# Editing a nanobody against 4a-hydroxytetrahydrobiopterin dehydratase

The target is a 4a-hydroxytetrahydrobiopterin dehydratase from Bacteroidota, or possibly one domain of it.

Target sequence: MYWNKEEEKISKEFTFKNFKEALNFVNQVGELAEAMNHHPDILLHDYKKVTISLTSHDKGHVTDRDHQLASKIDALV

Starting nanobody: QVQLQESGGGLVQPGGSLRLSCAASGDNFDLNLVGWYRQAPGHQRELVAVKTSSGIEVYTESVKGRFTISRDNARKMVYLQMNSLKPEDTAVYYCNAIVRDRGSPGNEVYDYWGQGTQVTVSS

Computed backbone of the complex, before any changes:
Amino acid sequence: MYWNKEEEKISKEFTFKNFKEALNFVNQVGELAEAMNHHPDILLHDYKKVTISLTSHDKGHVTDRDHQLASKIDALV
Amino acid sequence: QVQLQESGGGLVQPGGSLRLSCAASGDNFDLNLVGWYRQAPGHQRELVAVKTSSGIEVYTESVKGRFTISRDNARKMVYLQMNSLKPEDTAVYYCNAIVRDRGSPGNEVYDYWGQGTQVTVSS
């Protein structure tokens, strides 16, 4: 599944086996975001689902930095 | 300014191994995220592996269990151990680093790339 593109952001929902695996994914995304100094919106919801949303707030739209972080997040699963 | 220099590419038979090295040079910098990407003729550059300073490793599916990324922070070195090589691993491999310059305001990070090293897996 690929990232949904909206006017000002890209987003993707990931579904896991259980809450613990979803939380572990959230922490791994957090490590990548810190390393890149580029932080997504992260929503853990519905027990085992995580929605990641990316945009470049300083630019007001999606940039190459957003796509680069998205591709690394995809490789986590 | 940071410069990345890869080495260790070459010609190898299927099933063989290679170890790529990448030396980062410059003053007053930290390597926040290091990685390897590859590009075969006619294809887009693809992620191979990345490693955070905290030790999180991420691999593209096609190399899991065969490739290992490692880093030596004191020497500013990045490595890719490639085992069980296949013809489809043939590509130019690029070292990548996301770097924090300690002299820059606001925790800015910068993306640096090496020049690439050719890996050819062929009988």
């Amino acid at each position: 599944m690929y990232w949904n593109k909206e006017e000002e952001k890209i987003s993707k929902e990931f579904t896991f086996k259980n809450f613990k695996e979803a939380l572990n994914f959230v922490n791994q995304v957090g490590e990548l975001a810190e390393a890149m100094n580029h932080h997504p919106d992260i929503l853990l919801h519905d027990y085992k689902k995580v929605t990641i949303s990316l945009t470049s707030h300083d630019k007001g739209h999606v940039t190459d930095r957003d796509h680069q972080l998205a591709s690394k997040i995809d490789a986590l699963v | 300014q940071v410069q990345l220099q890869e080495s260790g590419g070459g010609l190898v038979q299927p099933g063989g191994s290679l170890r790529l090295s990448c030396a980062a040079s410059g003053d007053n910098f930290d390597l926040n995220l290091v990685g390897w990407y590859r590009q075969a003729p006619g294809h887009q550059r693809e992620l191979v592996a990345v490693k955070t300073s905290s030790g999180i490793e991420v691999y593209t599916e096609s190399v899991k269990g065969r490739f290992t990324i490692s880093r030596d922070n004191a020497r500013k070195m990045v490595y890719l151990q490639m085992n069980s090589l296949k013809p489809e691993d043939t590509a130019v491999y690029y070292c990548n680093a996301i770097v924090r310059d300690r002299g820059s305001p606001g925790n800015e990070v910068y993306d640096y790339w090496g020049q690439g090293t050719q890996v050819t897996v062929s009988s």

The site is mostly helical. It spans target Q28, E31, L32, E34, A35 and M36 on one stretch and Q68, S71, K72, A75 and L76 on another, with N37 and V77 in loops. Numbering is sequential along each chain and follows no antibody scheme.

All structures and effects here come from computation, and none from experiment. Each step edits the nanobody and is compared with the template, the best design so far.

## Step 1: N107S

The backbone of binder N107, in CDR3, hydrogen-bonds to target N37. Should I expect N107S to boost binding?

Result: No, expect about the same. Serine keeps the backbone bond and adds another hydrogen bond to N37. The addition may count for little because it replaces bonds to water. The template stays.

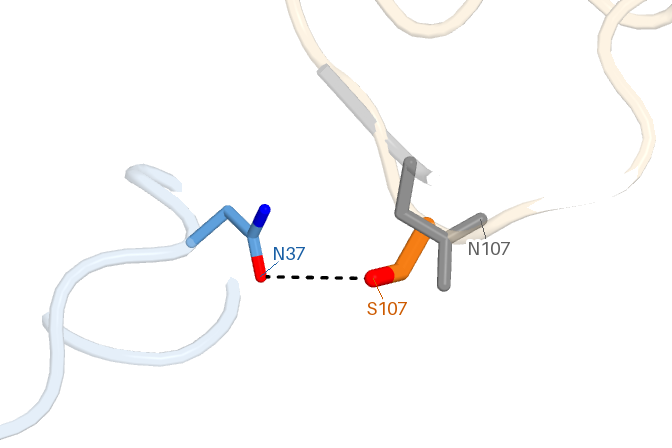
N107S beside target N37, with the old side chain gray, the new one orange and target residues blue, as in every close-up. Here and below, any dashes link polar atoms that lie close in one sampled model; the text follows the consensus of the predictions, so the two can differ.

## Step 2: I98V + D111N

In CDR3, binder I98 rests against target M36, while binder D111 only grazes target Q68. In which direction does I98V + D111N push binding?

Result: Downward, by prediction. The variant has no reliable pose to inspect. Valine may reach M36 less well, or the lost charge may matter, but the two effects cannot be separated. Both edits are dropped.

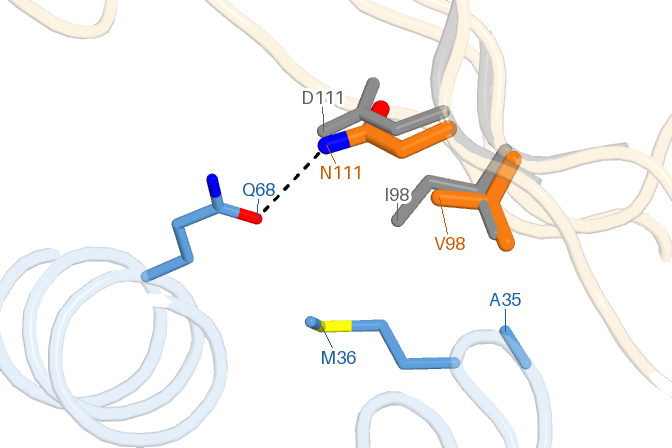
I98V + D111N with target A35, M36 and Q68.

## Step 3: I56K + E108S

Binder I56, in CDR2, lies against target Q28 and E31. Binder E108, in CDR3, brushes target N37. Would I56K + E108S make the binder better?

Result: Probably not; it looks far worse. No dependable binding arrangement emerges. Although lysine could in principle pair with E31, its charge may be unwelcome so close to target L76. E108S could also contribute, and neither edit is kept.

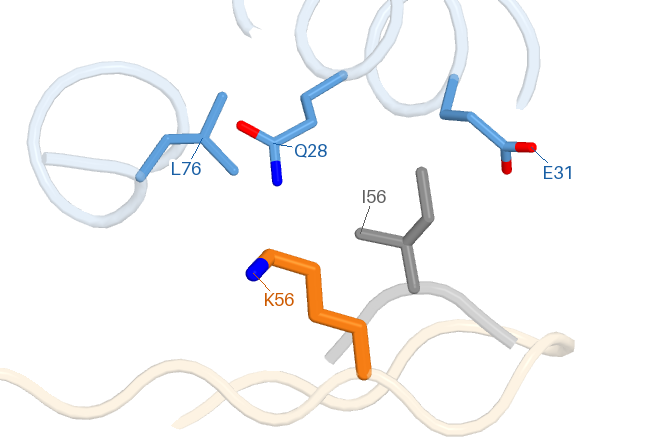
I56K with target Q28, E31 and L76.

## Step 4: N32M + L33Y

In CDR1, binder N32 touches target A35 and hydrogen-bonds to its backbone, and binder L33 contacts target A35 and K72. Is the interaction likely to be reinforced by N32M + L33Y?

Result: No, it is likely left as is. Methionine touches A35 without the hydrogen bond, tyrosine meets target L32 and A35, and the pose shifts. Binder T52 gains a hydrogen bond to target E31, while binder Y37 loses one to target K72. Packing is traded too, so gains and losses seem to cancel. The template stays.

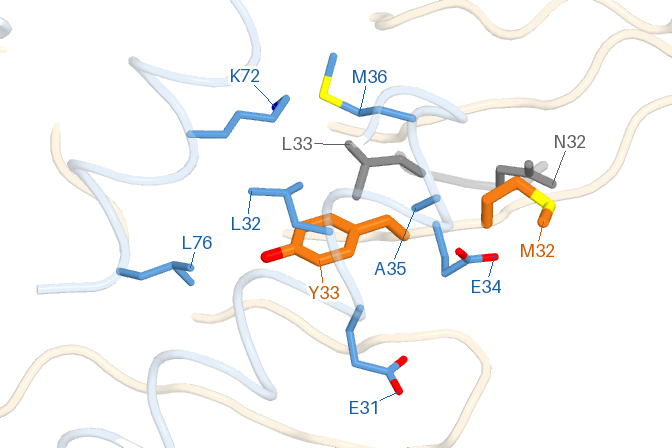
N32M + L33Y with target E31, L32, E34, A35, M36, K72 and L76.

## Step 5: V58Q + Y59M

In CDR2, binder V58 sits on target A75 and L76, and binder Y59 skims A75. Compared with the template, could you tell me if the V58Q + Y59M version has improved binding?

Result: No, predicted binding declines sharply, and the nanobody cannot be placed with confidence. A longer, polar glutamine plausibly suits this nonpolar patch poorly, though losing the tyrosine might also unsettle the nanobody. The pair is discarded.

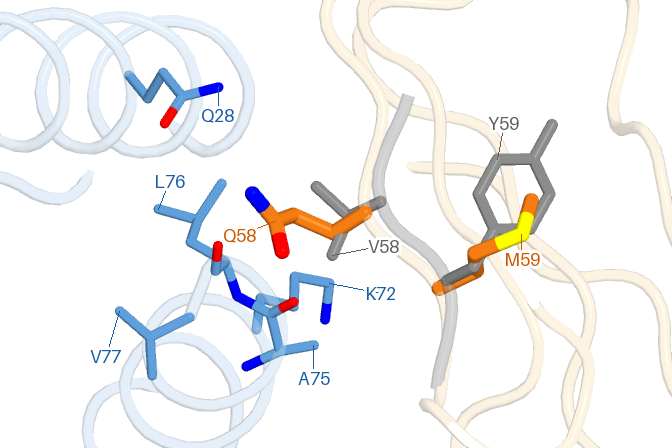
V58Q + Y59M laid onto the earlier design's pose, with target Q28, K72, A75, L76 and V77.

## Step 6: L33V + S54H

Binder L33 contacts target A35 and K72, and binder S54, in CDR2, hydrogen-bonds to target E31. Real talk, is L33V + S54H bad news for binding?

Result: Yes, binding is expected to suffer. The pose is too uncertain to show why. Valine may fall short of leucine's contacts, or the histidine ring may sit awkwardly by E31. Neither edit carries forward.

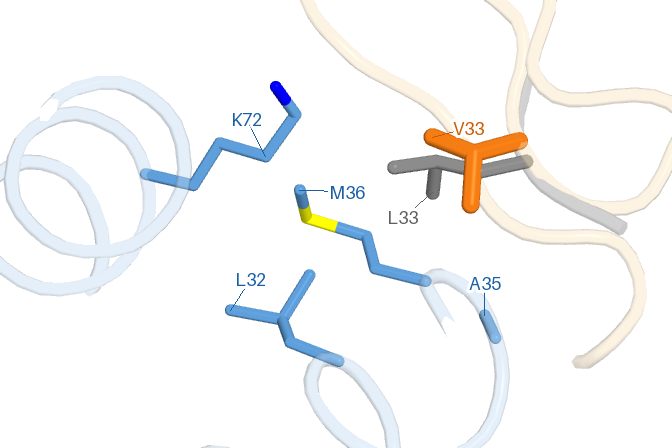
L33V with target L32, A35, M36 and K72.

## Step 7: T52R

Binder T52, in CDR2, makes only glancing contact with target E31, L32 and A35. Should I expect T52R to boost binding?

Result: No, expect a steep decline. This edit alone leaves the complex without a trustworthy pose. Threonine lies close to three residues of the helix, so there is probably no room for arginine, however attractive the charge of E31. The template keeps T52.

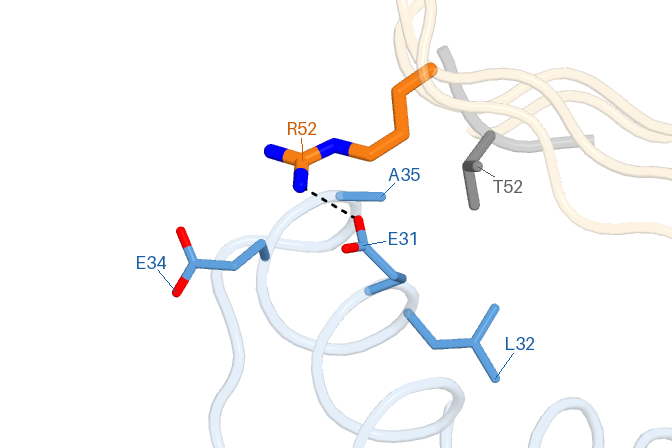
T52R with target E31, L32, E34 and A35.

## Step 8: L31I + S54R

Binder L31, in CDR1, has no consistent contact with the target, while binder S54 hydrogen-bonds to target E31. In which direction does L31I + S54R push binding?

Result: Nowhere; the prediction stays put. Isoleucine makes no lasting contact either. Arginine lies against E31, with a salt bridge and a backbone hydrogen bond, and binder T52 also bonds to E31. The cost of pulling charged groups out of water may offset these gains. The template is unchanged.

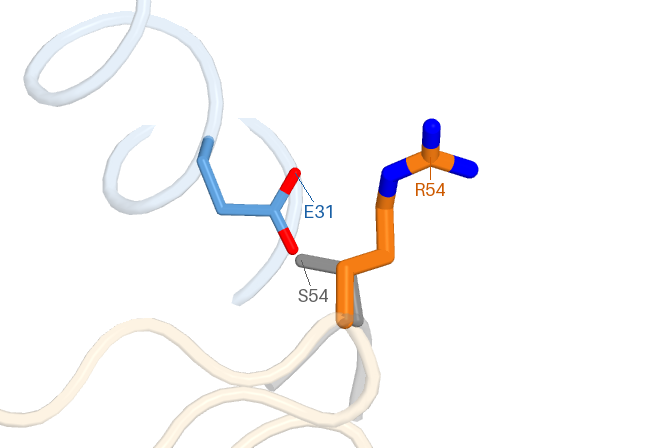
S54R with target E31.

## Step 9: I56L

Binder I56 leans on target Q28 and E31. Would I56L make the binder better?

Result: Probably, yes. Leucine keeps both contacts and also reaches target L32 and L76, while binder T52 gains a hydrogen bond to E31. Leucine is the same size as isoleucine but branches farther from the backbone, which likely lets it fill the nonpolar space between the two helices. This design becomes the template.

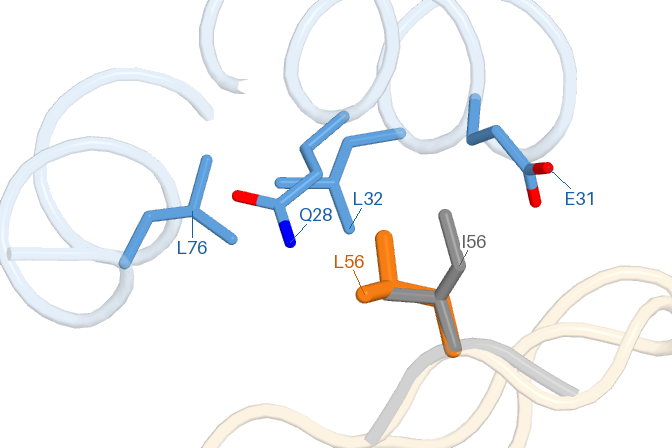
I56L with target Q28, E31, L32 and L76.

## Step 10: N32K + V109A

Binder N32 touches target A35, and binder V109, in CDR3, rests on target N37. Is the interaction likely to be reinforced by N32K + V109A?

Result: No, it is likely undermined. Lysine still touches A35 and hydrogen-bonds to the backbone of target E34, but alanine hardly reaches target M36 and N37. The thinner CDR3 packing is a plausible cause, though this step cannot separate the edits. Both are dropped.

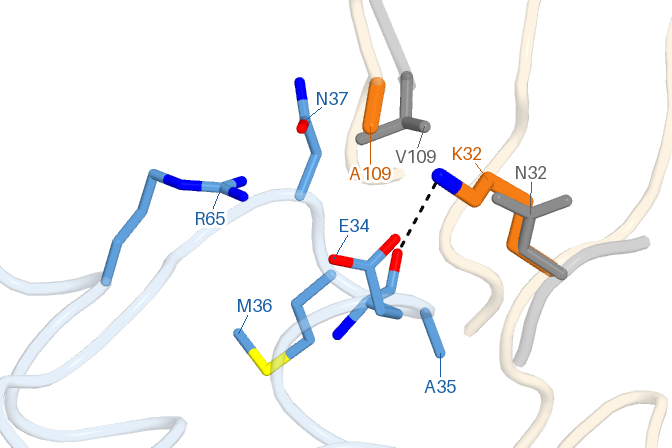
N32K + V109A with target E34, A35, M36, N37 and R65.

## Step 11: N32F + L56Y

Binder N32 contacts target A35, and binder L56 nestles among target Q28, E31, L32 and L76. Against the template, does the N32F + L56Y version have improved binding?

Result: No, computed binding falls a long way, and no convincing pose is found. Tyrosine may overfill the space that leucine occupies, although the new ring at binder position 32 could also be responsible. The template stays.

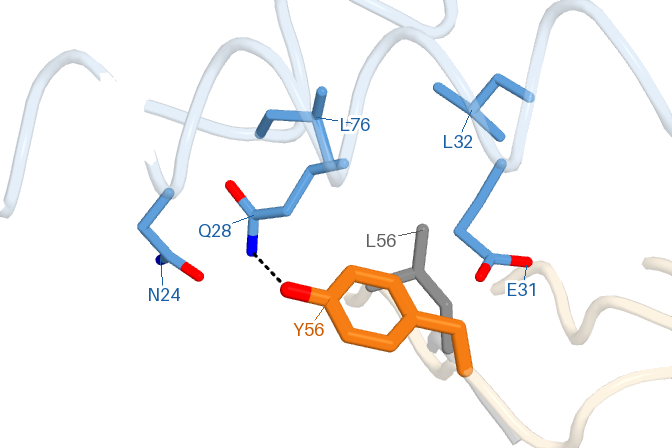
L56Y with target N24, Q28, E31, L32 and L76.

## Step 12: V109L

Binder V109 sits against target N37. Real talk, is V109L bad news for binding?

Result: Yes, predicted binding suffers. Leucine touches target M36 as well as N37, but the backbone hydrogen bond from binder N107 to N37 disappears. The larger side chain probably nudges CDR3 out of position, costing more than the added packing returns. Valine is retained.

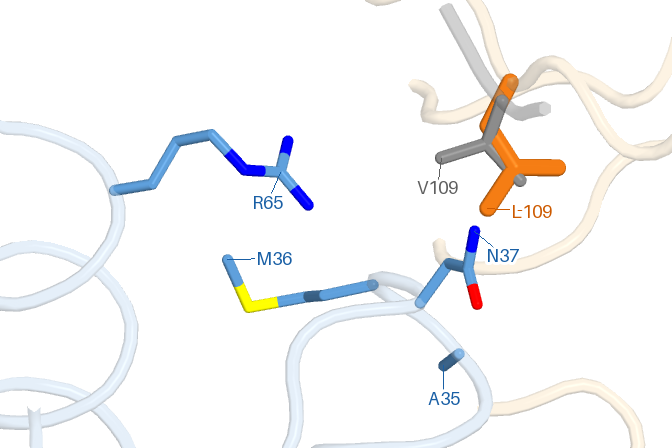
V109L with target A35, M36, N37 and R65.

## Step 13: L33I + L56W

Binder L33 now touches target A35, M36 and K72, and binder L56 touches target Q28, E31, L32 and L76. Should I expect L33I + L56W to boost binding?

Result: No, expect a large decline. Isoleucine loses K72, tryptophan loses L76, and the pose shifts. Binder T52 and S54 both give up their hydrogen bonds to E31, and new contacts, including a bond from binder N96 to K72, apparently fail to compensate. As in step 11, a ring at position 56 may be too bulky, but again a second edit is involved. Neither is kept.

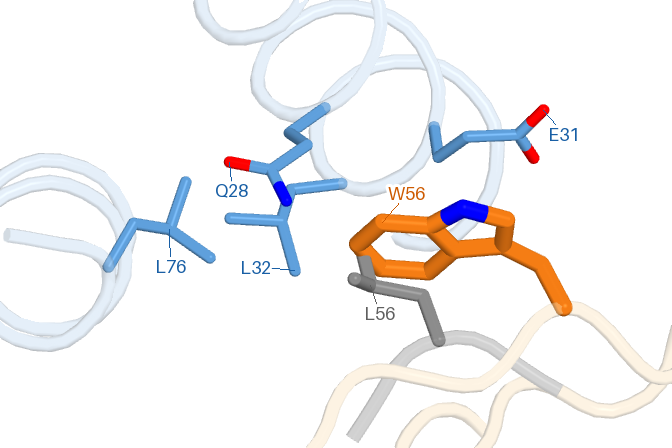
L56W with target Q28, E31, L32 and L76.

## Step 14: P105S + E108D

In CDR3, binder P105 has no regular target contact, and binder E108 just brushes target N37. In which direction does P105S + E108D push binding?

Result: Neither way, by prediction. Serine forms no stable contact, and aspartate remains at the fringe of N37. Binder L33 loses touch with target M36, at little apparent cost. Both edited side chains seem too peripheral to matter much, and the template stays.

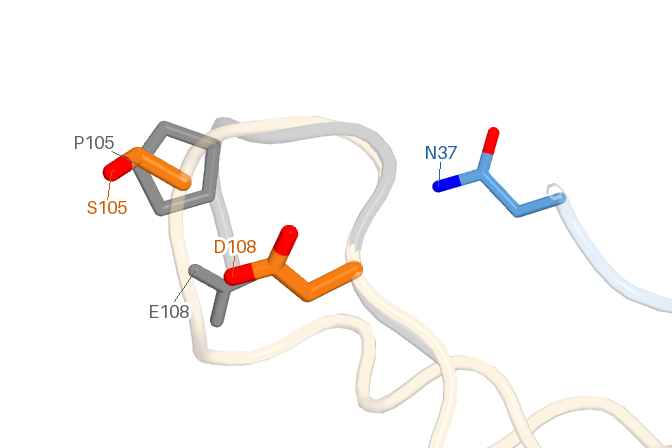
P105S + E108D with target N37.

## Step 15: S54R + V58A

Binder S54 hydrogen-bonds to target E31, and binder V58 covers target A75 and L76. Would S54R + V58A make the binder better?

Result: Probably, yes. Arginine lies against E31, this time without a salt bridge, and alanine keeps both of valine's contacts. Binder T52 now packs against E31, and framework residue K64 hydrogen-bonds to the backbone of target V77, though binder L33 leaves target A35.

The smaller alanine may let the nanobody settle closer. S54R brings no predicted gain in step 8, but its partner edit and template differ there, so the credit belongs to the pair. Both edits join the template.

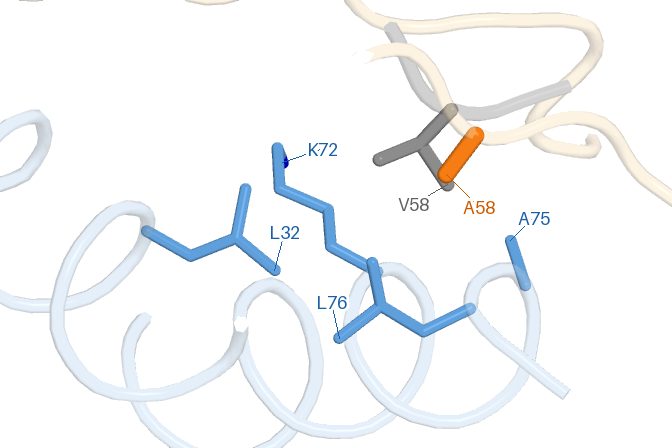
V58A with target L32, K72, A75 and L76.

## Step 16: I98D + D111W

Binder I98 contacts target M36, while binder D111 scarcely reaches target Q68. Is the interaction likely to be reinforced by I98D + D111W?

Result: No, it is likely much the same. Aspartate still touches M36 and forms a salt bridge with target R65. Tryptophan lies against R65, and binder L33 picks up target L32. The new contacts may only repay the cost of placing a charge beside nonpolar M36. The edits are not adopted.

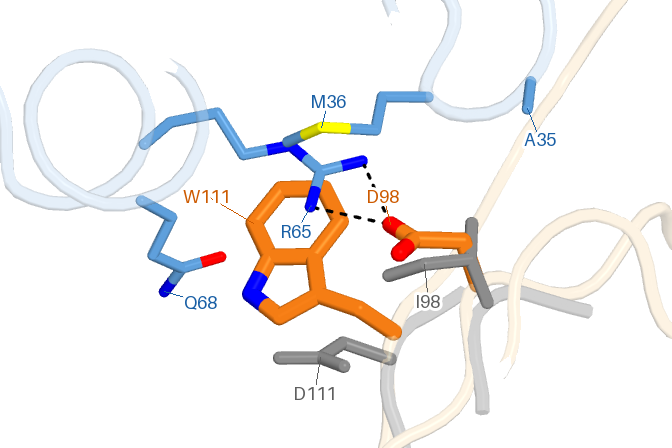
I98D + D111W with target A35, M36, R65 and Q68.

## Step 17: N32K

Binder N32 touches target A35 and, in this template, hydrogen-bonds to its backbone. Could you tell me if the N32K version binds better than the template?

Result: No, modelled binding is on a par. Lysine keeps the contact but loses the hydrogen bond, which therefore seems dispensable. This also points to V109A as the likelier problem in step 10, although the template has changed since. N32 stays.

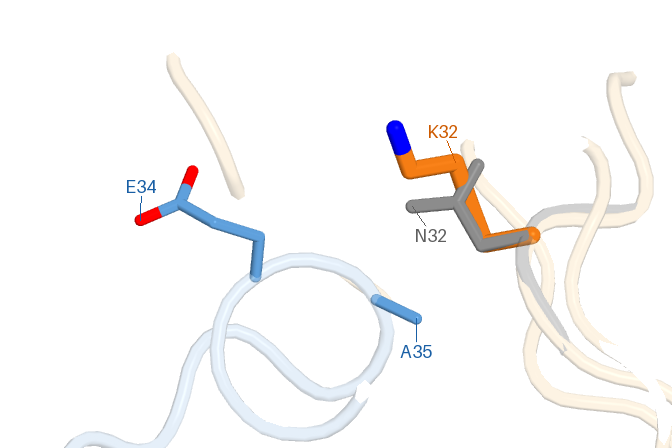
N32K with target E34 and A35.

## The final design

The best design comes from step 15 and carries S54R + L56 in place of I56 + V58A. Its interface is modelled with confidence, and it is predicted to bind far better than the starting nanobody.

Final sequence: QVQLQESGGGLVQPGGSLRLSCAASGDNFDLNLVGWYRQAPGHQRELVAVKTSRGLEAYTESVKGRFTISRDNARKMVYLQMNSLKPEDTAVYYCNAIVRDRGSPGNEVYDYWGQGTQVTVSS

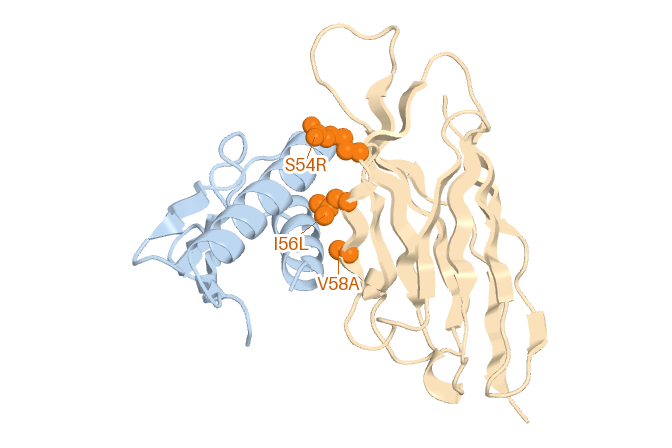
The whole final complex, with the target pale blue, the binder pale orange and the side chains that differ from the start as orange spheres.

## What this target wants from a binder

The predictions favor a close fit from CDR2. Leucine at binder position 56, reaching target L32 and L76, has the clearest support. Position 58 appears to suit a small nonpolar residue over target A75 and L76, with alanine favored in combination with binder R54. Position 52 seems to need a compact side chain, such as threonine, that can hydrogen-bond to target E31.

Around this core, binder L33, Y37, L47 and V50 meet target K72, and binder K64 bonds to target V77. In CDR3, binder I98 covers target M36, while the predictions favor valine at binder position 109, which preserves the backbone bond from binder N107 to target N37. Binder positions 32, 105 and 108 tolerate some substitutions.

The predictions argue against T52R and V109L. They also caution against lysine or large rings at binder position 56, glutamine at 58 and alanine at 109, though these are seen only in pairs. Added salt bridges and hydrogen bonds often leave predicted binding unchanged, so shape appears to be the better guide at this site.